# Nanobody substitutions against a receiver domain protein

The target was the cyclic-phosphate processing Receiver domain-containing protein from a marine sediment metagenome.

Target sequence: MLVFILEDDPVRMEKFIRELSCDEIHHVETVDAGKELLLKNKYDLLLLDHDLGGEQMVDSWKQNTGYQLAKFIPKTQNKDTPCITHTCNPAGADNILSVLPHAIKVPFPSLNIAAIGEFVEQHKQGM

Starting nanobody, numbered sequentially along the chain: QVQLVESGGGSVQAGGSLRLSCAASGQKFSDMIYGWFRQAPGKEREGVAALSTGEDRQYYADSVKGRFTVSLDNAKNTVYLQMNSLKPEDTALYYCAAWMIPVDLGSGKIIKTYWGQGTQVTVSA

Predicted structure:
């Protein structure tokens, strides 16, 4: 399982590393880095935060937000890739879902990282 | 290429102890993150313990905290999982995992997981 993670919080990232059962993670902290990787690779799962650069509750129109990356995803080979937005920013999560309607909103404190494999399998089967 | 080989699994009665070993080969590594995962029948593979080299940071799942201890012997490239006060719920296939600490040469980081083949632990009531 090849996983894409947009996350700028090192505490969250360490938890992903130690708890996510996968073969490879591509970790980015910026939208521009994310665009490059999403064009080059097909992922099994996308994990998207919204608030980047150490800011909280960032307006989605700002250039370095998960929403801006989410708008780009349909232009890539990852348009149908299973996606979870783990942001605690409610408006950011809703905006991401508006352009990625297959995405699931699960705020990070509620995210069961060990159960992610089941979500990926169900999504691939069109459930 | 890194290869991980687990050993030390077996059957024990509840309350017993086992020590798992994971030997890394293929390349000598001075800076790695090591972890132990387990998969019980019909369940997802879950993280059990992890050790970040260089910072002496140890992480444990709540279900094993206080009973399991992760440690590293850098000279032998071997990570250990000491499992005490074992319970039937600890019955699983145990996997060693390793991650290379990436050199940040750009806008993204690739974190590859190296997996062992697993060693079985069975705890009888």
């Amino acid at each position: 399982m090849l996983v894409f993670i947009l996350e700028d919080d090192p505490v969250r990232m360490e938890k992903f590393i130690r708890e996510l059962s996968c073969d490879e993670i591509h970790h980015v902290e910026t939208v521009d880095a994310g665009k490059e990787l999403l064009l080059k690779n097909k992922y099994d799962l996308l994990l998207l935060d919204h608030d980047l650069g150490g800011e909280q509750m960032v307006d989605s129109w700002k250039q370095n937000t998960g929403y801006q990356l989410a708008k780009f995803i349909p232009k890539t080979q990852n348009k149908d890739t299973p996606c979870i937005t783990h942001t605690c920013n409610p408006a950011g999560a809703d905006n991401i879902l508006s352009v990625l309607p297959h995405a699931i909103k699960v705020p990070f404190p509620s995210l069961n990282i060990a159960a992610i494999g089941e979500f990926v399998e169900q999504h691939k089967q069109g459930m | 290429q890194v290869q991980l080989v687990e050993s030390g699994g077996g059957s024990v009665q509840a309350g017993g102890s086992l020590r798992l070993s994971c030997a890394a080969s293929g390349q000598k590594f001075s800076d790695m993150i090591y972890g132990w995962f387990r998969q019980a029948p019909g369940k997802e593979r879950e993280g059990v313990a992890a050790l970040s080299t260089g910072e002496d940071r140890q992480y444990y799942a709540d279900s094993v905290k206080g009973r399991f201890t992760v440690s590293l012997d850098n000279a032998k490239n071997t990570v250990y999982l000491q499992m005490n006060s074992l319970k039937p719920e600890d019955t699983a296939l145990y996997y060693c995992a390793a991650w290379m600490i990436p050199v940040d040469l750009g806008s993204g980081k690739i974190i590859k997981t190296y997996w062992g083949q697993g060693t079985q632990v069975t705890v009888s009531a």

All structures and outcomes here came from computation, and none was measured at the bench.

## Mutant 1: G108R

Gly108, in the nanobody's CDR3, only grazed target His27 and Val28. Replacing it with arginine was predicted to leave the complex about as stable as before, so the starting design remained the incumbent. Arg108 formed a salt bridge with target Glu36 and lay against Leu37, while binder Ser107 gained a backbone hydrogen bond to target Glu29. Repulsion from the target's nearby Lys40 may have offset some of this.

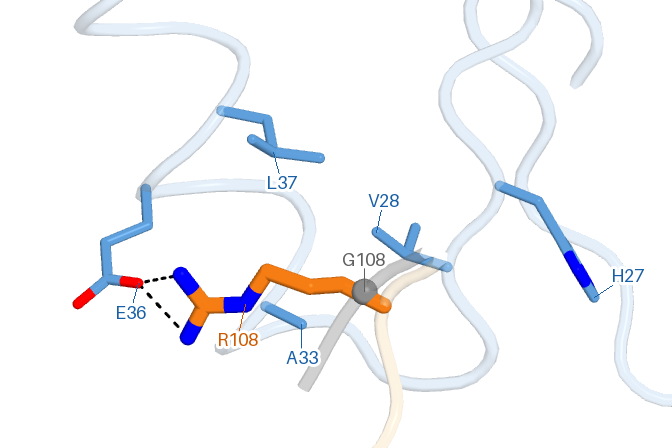
G108R beside target His27, Val28, Glu36 and Leu37, with the old residue in gray, the new one in orange and the target's residues in blue. Throughout, dashed lines are the polar contacts of just the one model drawn; some don't hold up in repeat predictions, and the text doesn't count them.

## Mutant 2: M100V+I111Y

In CDR3, Met100 had no persistent target contact, whereas Ile111 rested on target Ile17 and shared a backbone hydrogen bond with Ile25. The pair of substitutions was predicted to destabilize the complex. Val100 likewise found no steady partner, and Tyr111 kept the backbone bond while touching target Met13, Ile17, Ile25 and His27. These broader contacts did not explain the loss.

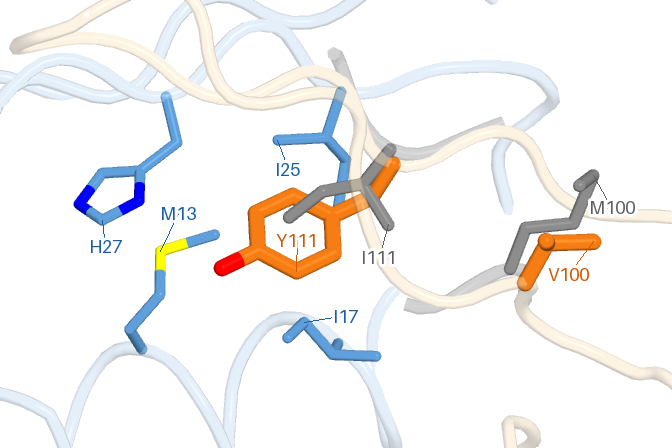
M100V+I111Y, shown with target Met13, Ile17, Ile25 and His27.

## Mutant 3: A50I+I110H

Ala50 of CDR2 sat against target Arg18, and Ile110 of CDR3 lay across target Glu24 and His26. Strong destabilization was predicted for this mutant, which could not be placed reliably on the target. Crowding at position 50 or a more polar side chain at 110 could have been responsible, but the two effects could not be separated.

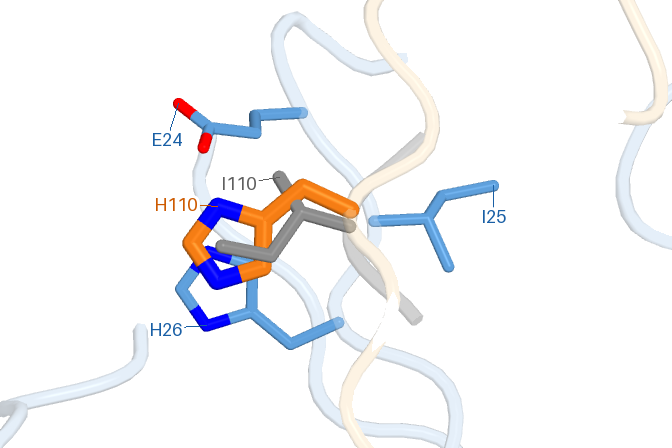
The I110H substitution near target Glu24, Ile25 and His26.

## Mutant 4: S107N+T113N

Ser107 of CDR3 touched Ala33 in a target helix. Further along, binder Thr113 nestled against Asp23 in a target loop and hydrogen-bonded to the backbones of Cys22 and Asp23. Together, the asparagines were predicted to destabilize the complex.

Asn107 made a backbone hydrogen bond with target Glu29 and touched Thr30 in place of Ala33. Asn113 retained threonine's contacts, and binder Ile111 added packing against target Ile25, so no clear cause emerged.

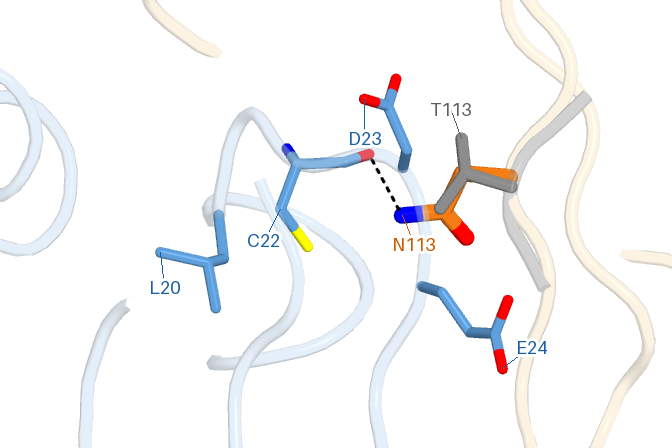
T113N alongside target Leu20, Cys22, Asp23 and Glu24.

## Mutant 5: I111Y

Here only binder Ile111 changed, the residue that contacted target Ile17 and paired with the backbone of Ile25. Tyrosine was predicted to make the complex less stable than the incumbent's. It preserved the backbone bond and again reached target Met13, Ile17, Ile25 and His27, while framework Glu44 picked up target Ala115. The substitution was thus unfavorable in the starting design even without M100V, for reasons the contacts did not reveal.

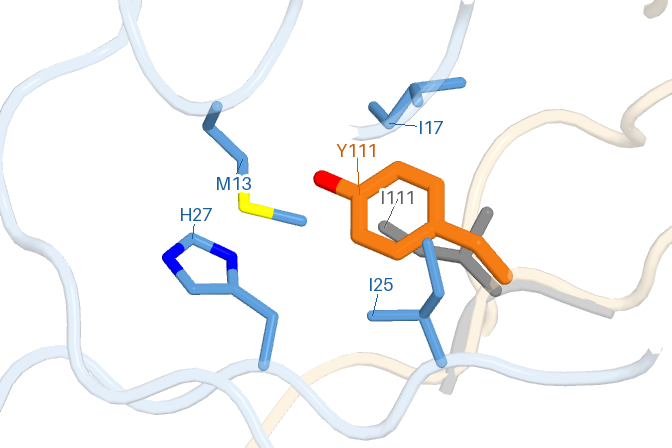
I111Y among target Met13, Ile17, Ile25 and His27.

## Mutant 6: K109S+T113N

Lys109 of CDR3 was joined backbone to backbone with His27 on a target strand, and binder Thr113 held the target loop at Cys22 and Asp23. The prediction was a severely destabilized complex, with no trustworthy binding arrangement from which to read contacts. T113N had now appeared in two unfavorable mutants, which made it suspect, although neither isolated it.

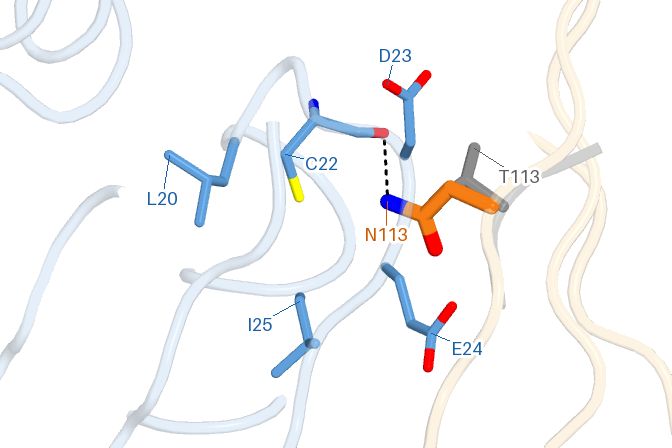
T113N with target Leu20, Cys22, Asp23, Glu24 and Ile25.

## Mutant 7: G108L+K112H

Both CDR3 residues were lightly engaged, Gly108 brushing target His27 and Val28, and Lys112 skimming target Asp23 and Glu24. Changing them together was predicted to destabilize the complex greatly, and the model settled on no convincing placement. Perhaps one or both substitutions disturbed the shape of CDR3, which even a residue with little target contact can influence.

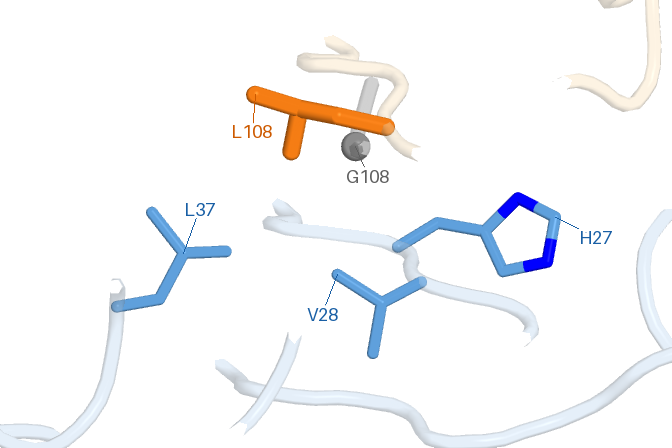
G108L near target His27, Val28 and Leu37.

## Mutant 8: I111L

Binder Ile111, the partner of target Ile17 and Ile25, was exchanged for its isomer. Leucine was predicted to destabilize the complex, leaving the starting design as the incumbent. It packed against both target isoleucines and kept the backbone bond to Ile25, so no missing contact accounted for the result. Isoleucine's β-branch favors an extended backbone and may have helped this version of CDR3 lie along the target strand.

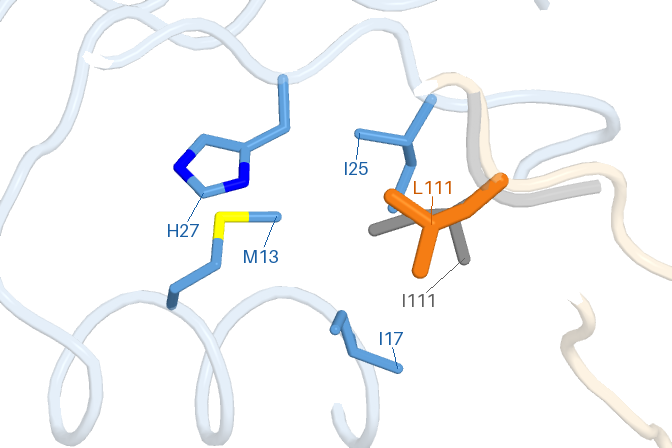
I111L facing target Met13, Ile17, Ile25 and His27.

## Mutant 9: S107G+G108R

Binder Ser107 leaned on target Ala33, and the neighboring Gly108 made glancing contact with target His27 and Val28. This combination was predicted to stabilize the complex and became the incumbent, carrying both substitutions forward.

Gly107 only brushed target His27, Val28, Glu29 and Ala33. Arg108 bridged to target Glu36 and lay on Leu37, still close to Lys40. Since G108R alone had been neutral, S107G made the difference in its presence. Glycine's backbone freedom may have let the loop present the arginine with less strain.

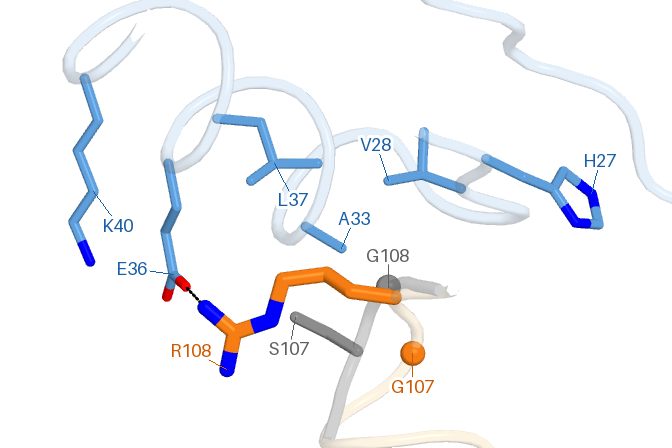
S107G+G108R with target His27, Val28, Ala33, Glu36, Leu37 and Lys40.

## Mutant 10: S52I

Ser52 of CDR2 scarcely reached Glu14 on a target helix. With isoleucine there, predicted stability was essentially unchanged, and the incumbent stood. Ile52 made fuller contact with that glutamate, but a hydrocarbon side chain offers a carboxylate neither a hydrogen bond nor an opposite charge, which may be why it added so little.

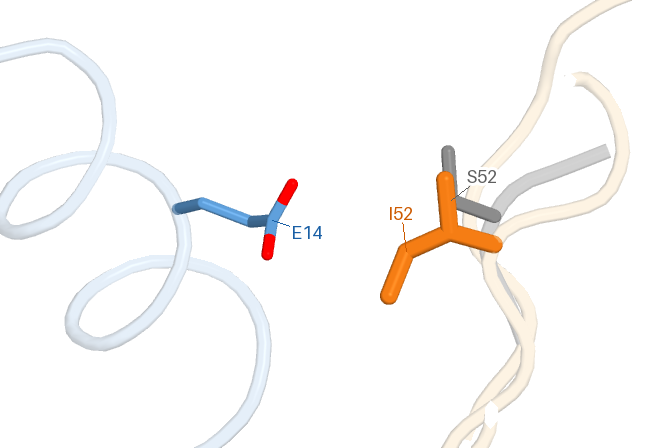
S52I next to target Glu14.

## Mutant 11: R108L

The incumbent's Arg108 paired with target Glu36 and rested on Leu37, near Lys40. Substituting leucine was predicted to destabilize the complex. Leu108 kept the contact with target Leu37 but lost both the salt bridge and the like-charge pairing. With Gly107 in the binder, the attraction to target Glu36 therefore seemed to outweigh any repulsion from Lys40.

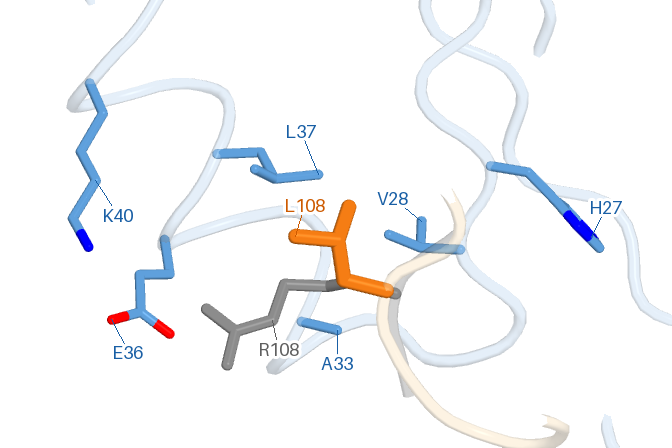
R108L beside target residues including Glu36, Leu37 and Lys40.

## Mutant 12: I110K

Binder Ile110 spanned Glu24 and His26 on the target strand. A large destabilization was predicted when it became lysine. In the altered pose, Lys110 lost both contacts and hydrogen-bonded to the backbone of target Leu20, forming no salt bridge with Glu24. Despite its acidic residue, this patch apparently preferred a compact nonpolar side chain to a long, charged one.

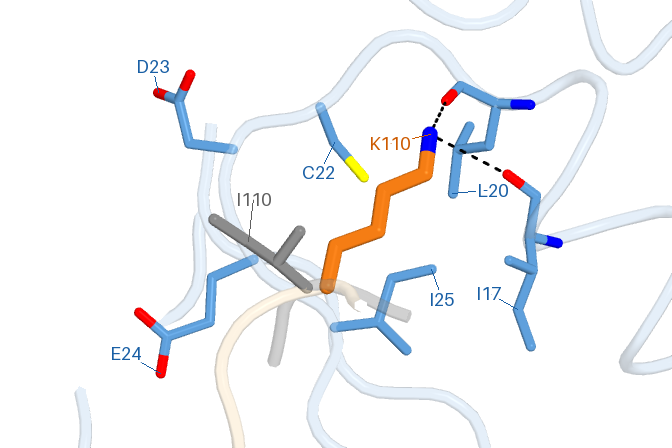
I110K, with the old binder superimposed on the new pose, near target Ile17, Leu20 and Cys22 through Ile25.

## Mutant 13: T113S

Binder Thr113 bonded to the backbones of target Cys22 and Asp23 and packed against the latter. Serine, just a methyl group smaller, was predicted to destabilize the complex sharply. Ser113 kept these contacts and even added a hydrogen bond to the backbone of target Asp23, so they gave no explanation. Threonine's branching may have steadied the local backbone and oriented its hydroxyl.

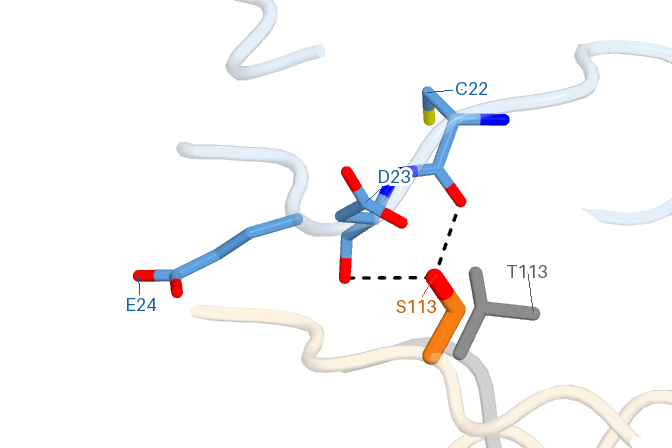
T113S against target Cys22, Asp23 and Glu24.

## Mutant 14: K112S+T113L

In the incumbent, Lys112 lay against target Glu24, and Thr113 engaged target Cys22 and Asp23. The double mutant was predicted to form a much less stable complex, and its position on the target was uncertain. Leucine lacks threonine's hydroxyl and β-branch, while serine lacks lysine's reach, so either substitution could have loosened this end of CDR3.

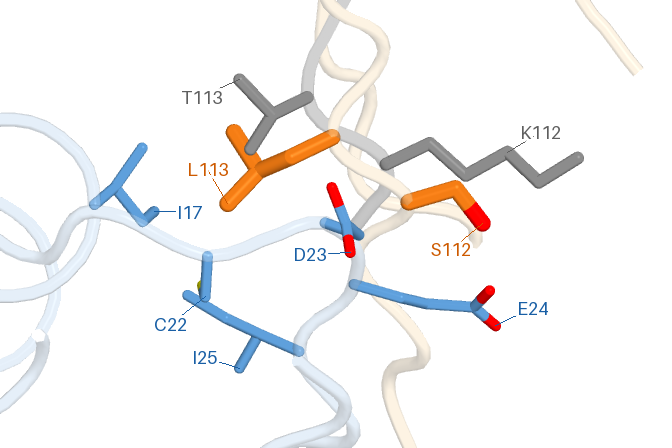
K112S+T113L with target Ile17, Cys22, Asp23, Glu24 and Ile25.

## Mutant 15: K109R

Binder Lys109 met target His27 through a backbone hydrogen bond. Arginine was predicted neither to stabilize nor to destabilize the complex appreciably, and the incumbent kept its lysine. Arg109 preserved the bond and added packing against the histidine. The useful interaction probably came from the main chain, which either basic residue could supply.

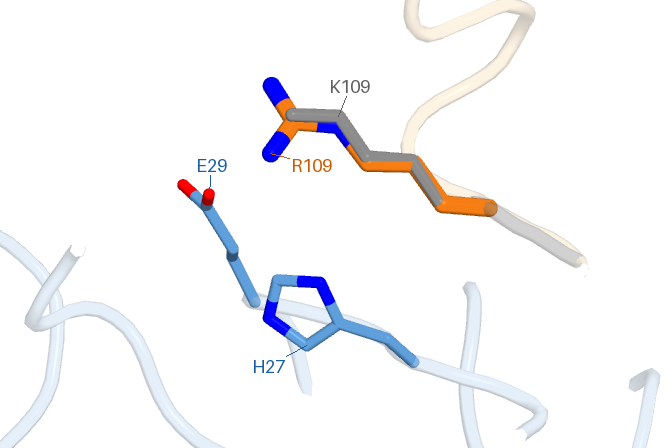
K109R near target His27 and Glu29.

## Mutant 16: A50Y+Y59Q

Ala50 and Tyr59 of CDR2 both contacted target Arg18, and the tyrosine also hydrogen-bonded to target Glu14. Replacing both was predicted to destabilize the complex substantially. Tyr50 packed against target Glu14 and Arg18, but Gln59 lost the hydrogen bond and hardly reached the arginine. Framework Phe37 also lost contact with target Glu19. Moving the aromatic bulk from position 59 to 50 may have spoiled the fit against this helix, though neither substitution was tested alone.

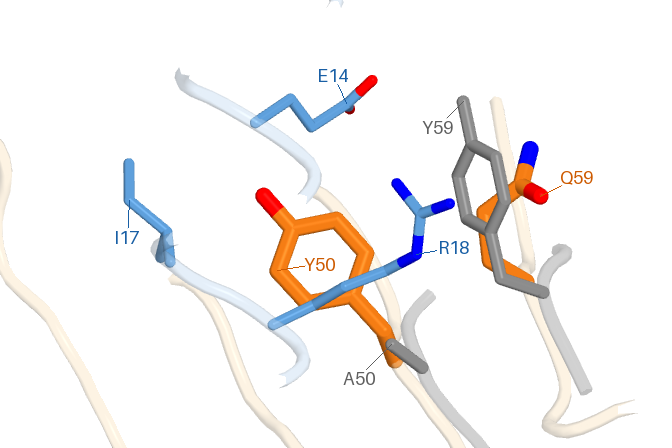
A50Y+Y59Q facing target Glu14, Ile17 and Arg18.

## Mutant 17: E55R+T113S

Glu55 of CDR2 sat near the similarly charged target Glu14, while binder Thr113 held target Cys22 and Asp23. Relative to the incumbent, this pair was predicted to be strongly destabilizing. Arg55 formed a salt bridge with target Glu14, binder Ile33 gained contact with target Ile17, and Ser113 bonded to the target loop as in mutant 13. T113S alone had caused a large predicted loss, so it probably dominated here, leaving the value of E55R unknown.

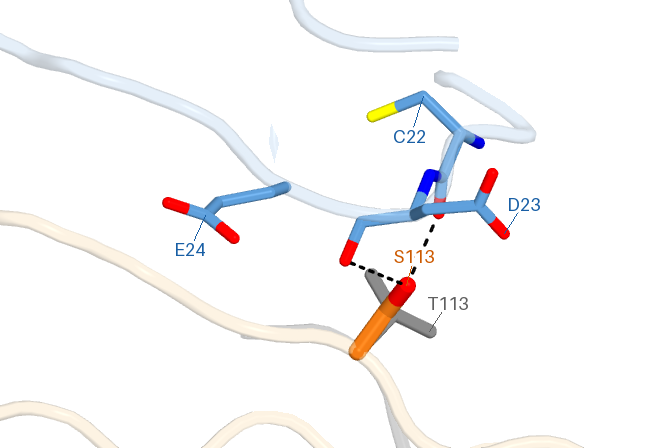
The T113S substitution beside target Cys22, Asp23 and Glu24.

## Mutant 18: I111Y

Binder Ile111 still touched target Ile17 and bonded to the backbone of Ile25, now within a CDR3 carrying Gly107 and Arg108. Tyrosine was predicted to stabilize this complex, and the mutant became the incumbent.

Tyr111 kept the backbone bond and spread across target Met13 and Ile17 on the helix and Ile25 and His27 on the strand. It had the same partners in mutant 5, so they did not explain the reversal. The substitutions at binder positions 107 and 108 may have allowed CDR3 to seat the ring more comfortably.

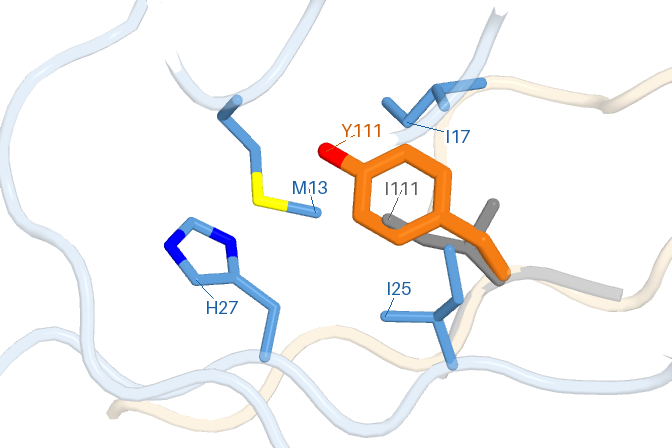
I111Y with target Met13, Ile17, Ile25 and His27.

## What the predictions favor

The best design carried S107G+G108R+I111Y. It was predicted to form a much more stable complex than the starting nanobody, with moderate confidence in the modelled interface.

Final sequence: QVQLVESGGGSVQAGGSLRLSCAASGQKFSDMIYGWFRQAPGKEREGVAALSTGEDRQYYADSVKGRFTVSLDNAKNTVYLQMNSLKPEDTALYYCAAWMIPVDLGGRKIYKTYWGQGTQVTVSA

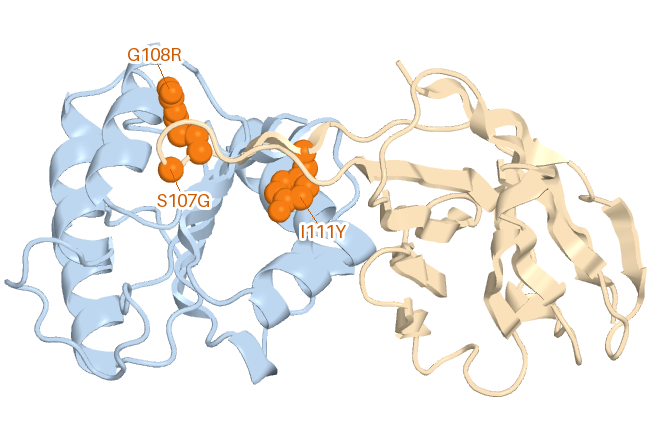
The whole final complex, with the target in pale blue, the binder in pale orange and the side chains that differ from the start as orange spheres.

The predictions favored a CDR3 running along the target's strand and adjoining loop, with backbone hydrogen bonds from binder positions 109, 111 and 113 to target His27, Ile25 and Asp23. Along that stretch of the binder, lysine and arginine served about equally at 109, nonpolar isoleucine suited 110, and threonine, with its hydroxyl and β-branch, suited 113. Arginine at 108, reaching target Glu36, was favored alongside a flexible glycine at 107. Aromatic tyrosine at 111 outperformed isoleucine only with that pair in place.

Outside CDR3, the best model kept the binder's small Ala50 and aromatic Tyr59 against target Arg18, with the tyrosine now hydrogen-bonded to target Glu19. Binder Arg57 formed a salt bridge with target Glu14. Framework Phe37 and Trp115 and CDR3's Trp99 also contacted the target, although these three and Arg57 were never varied.

The predictions argued most directly against lysine at binder position 110 and serine at 113, and less strongly against leucine at 108 or 111. Bulk at 50 and replacement of Lys112 also looked risky, but were tested only in pairs. Overall, they favored preserving Ile110 and Thr113 and judging each added contact in the context of the surrounding loop.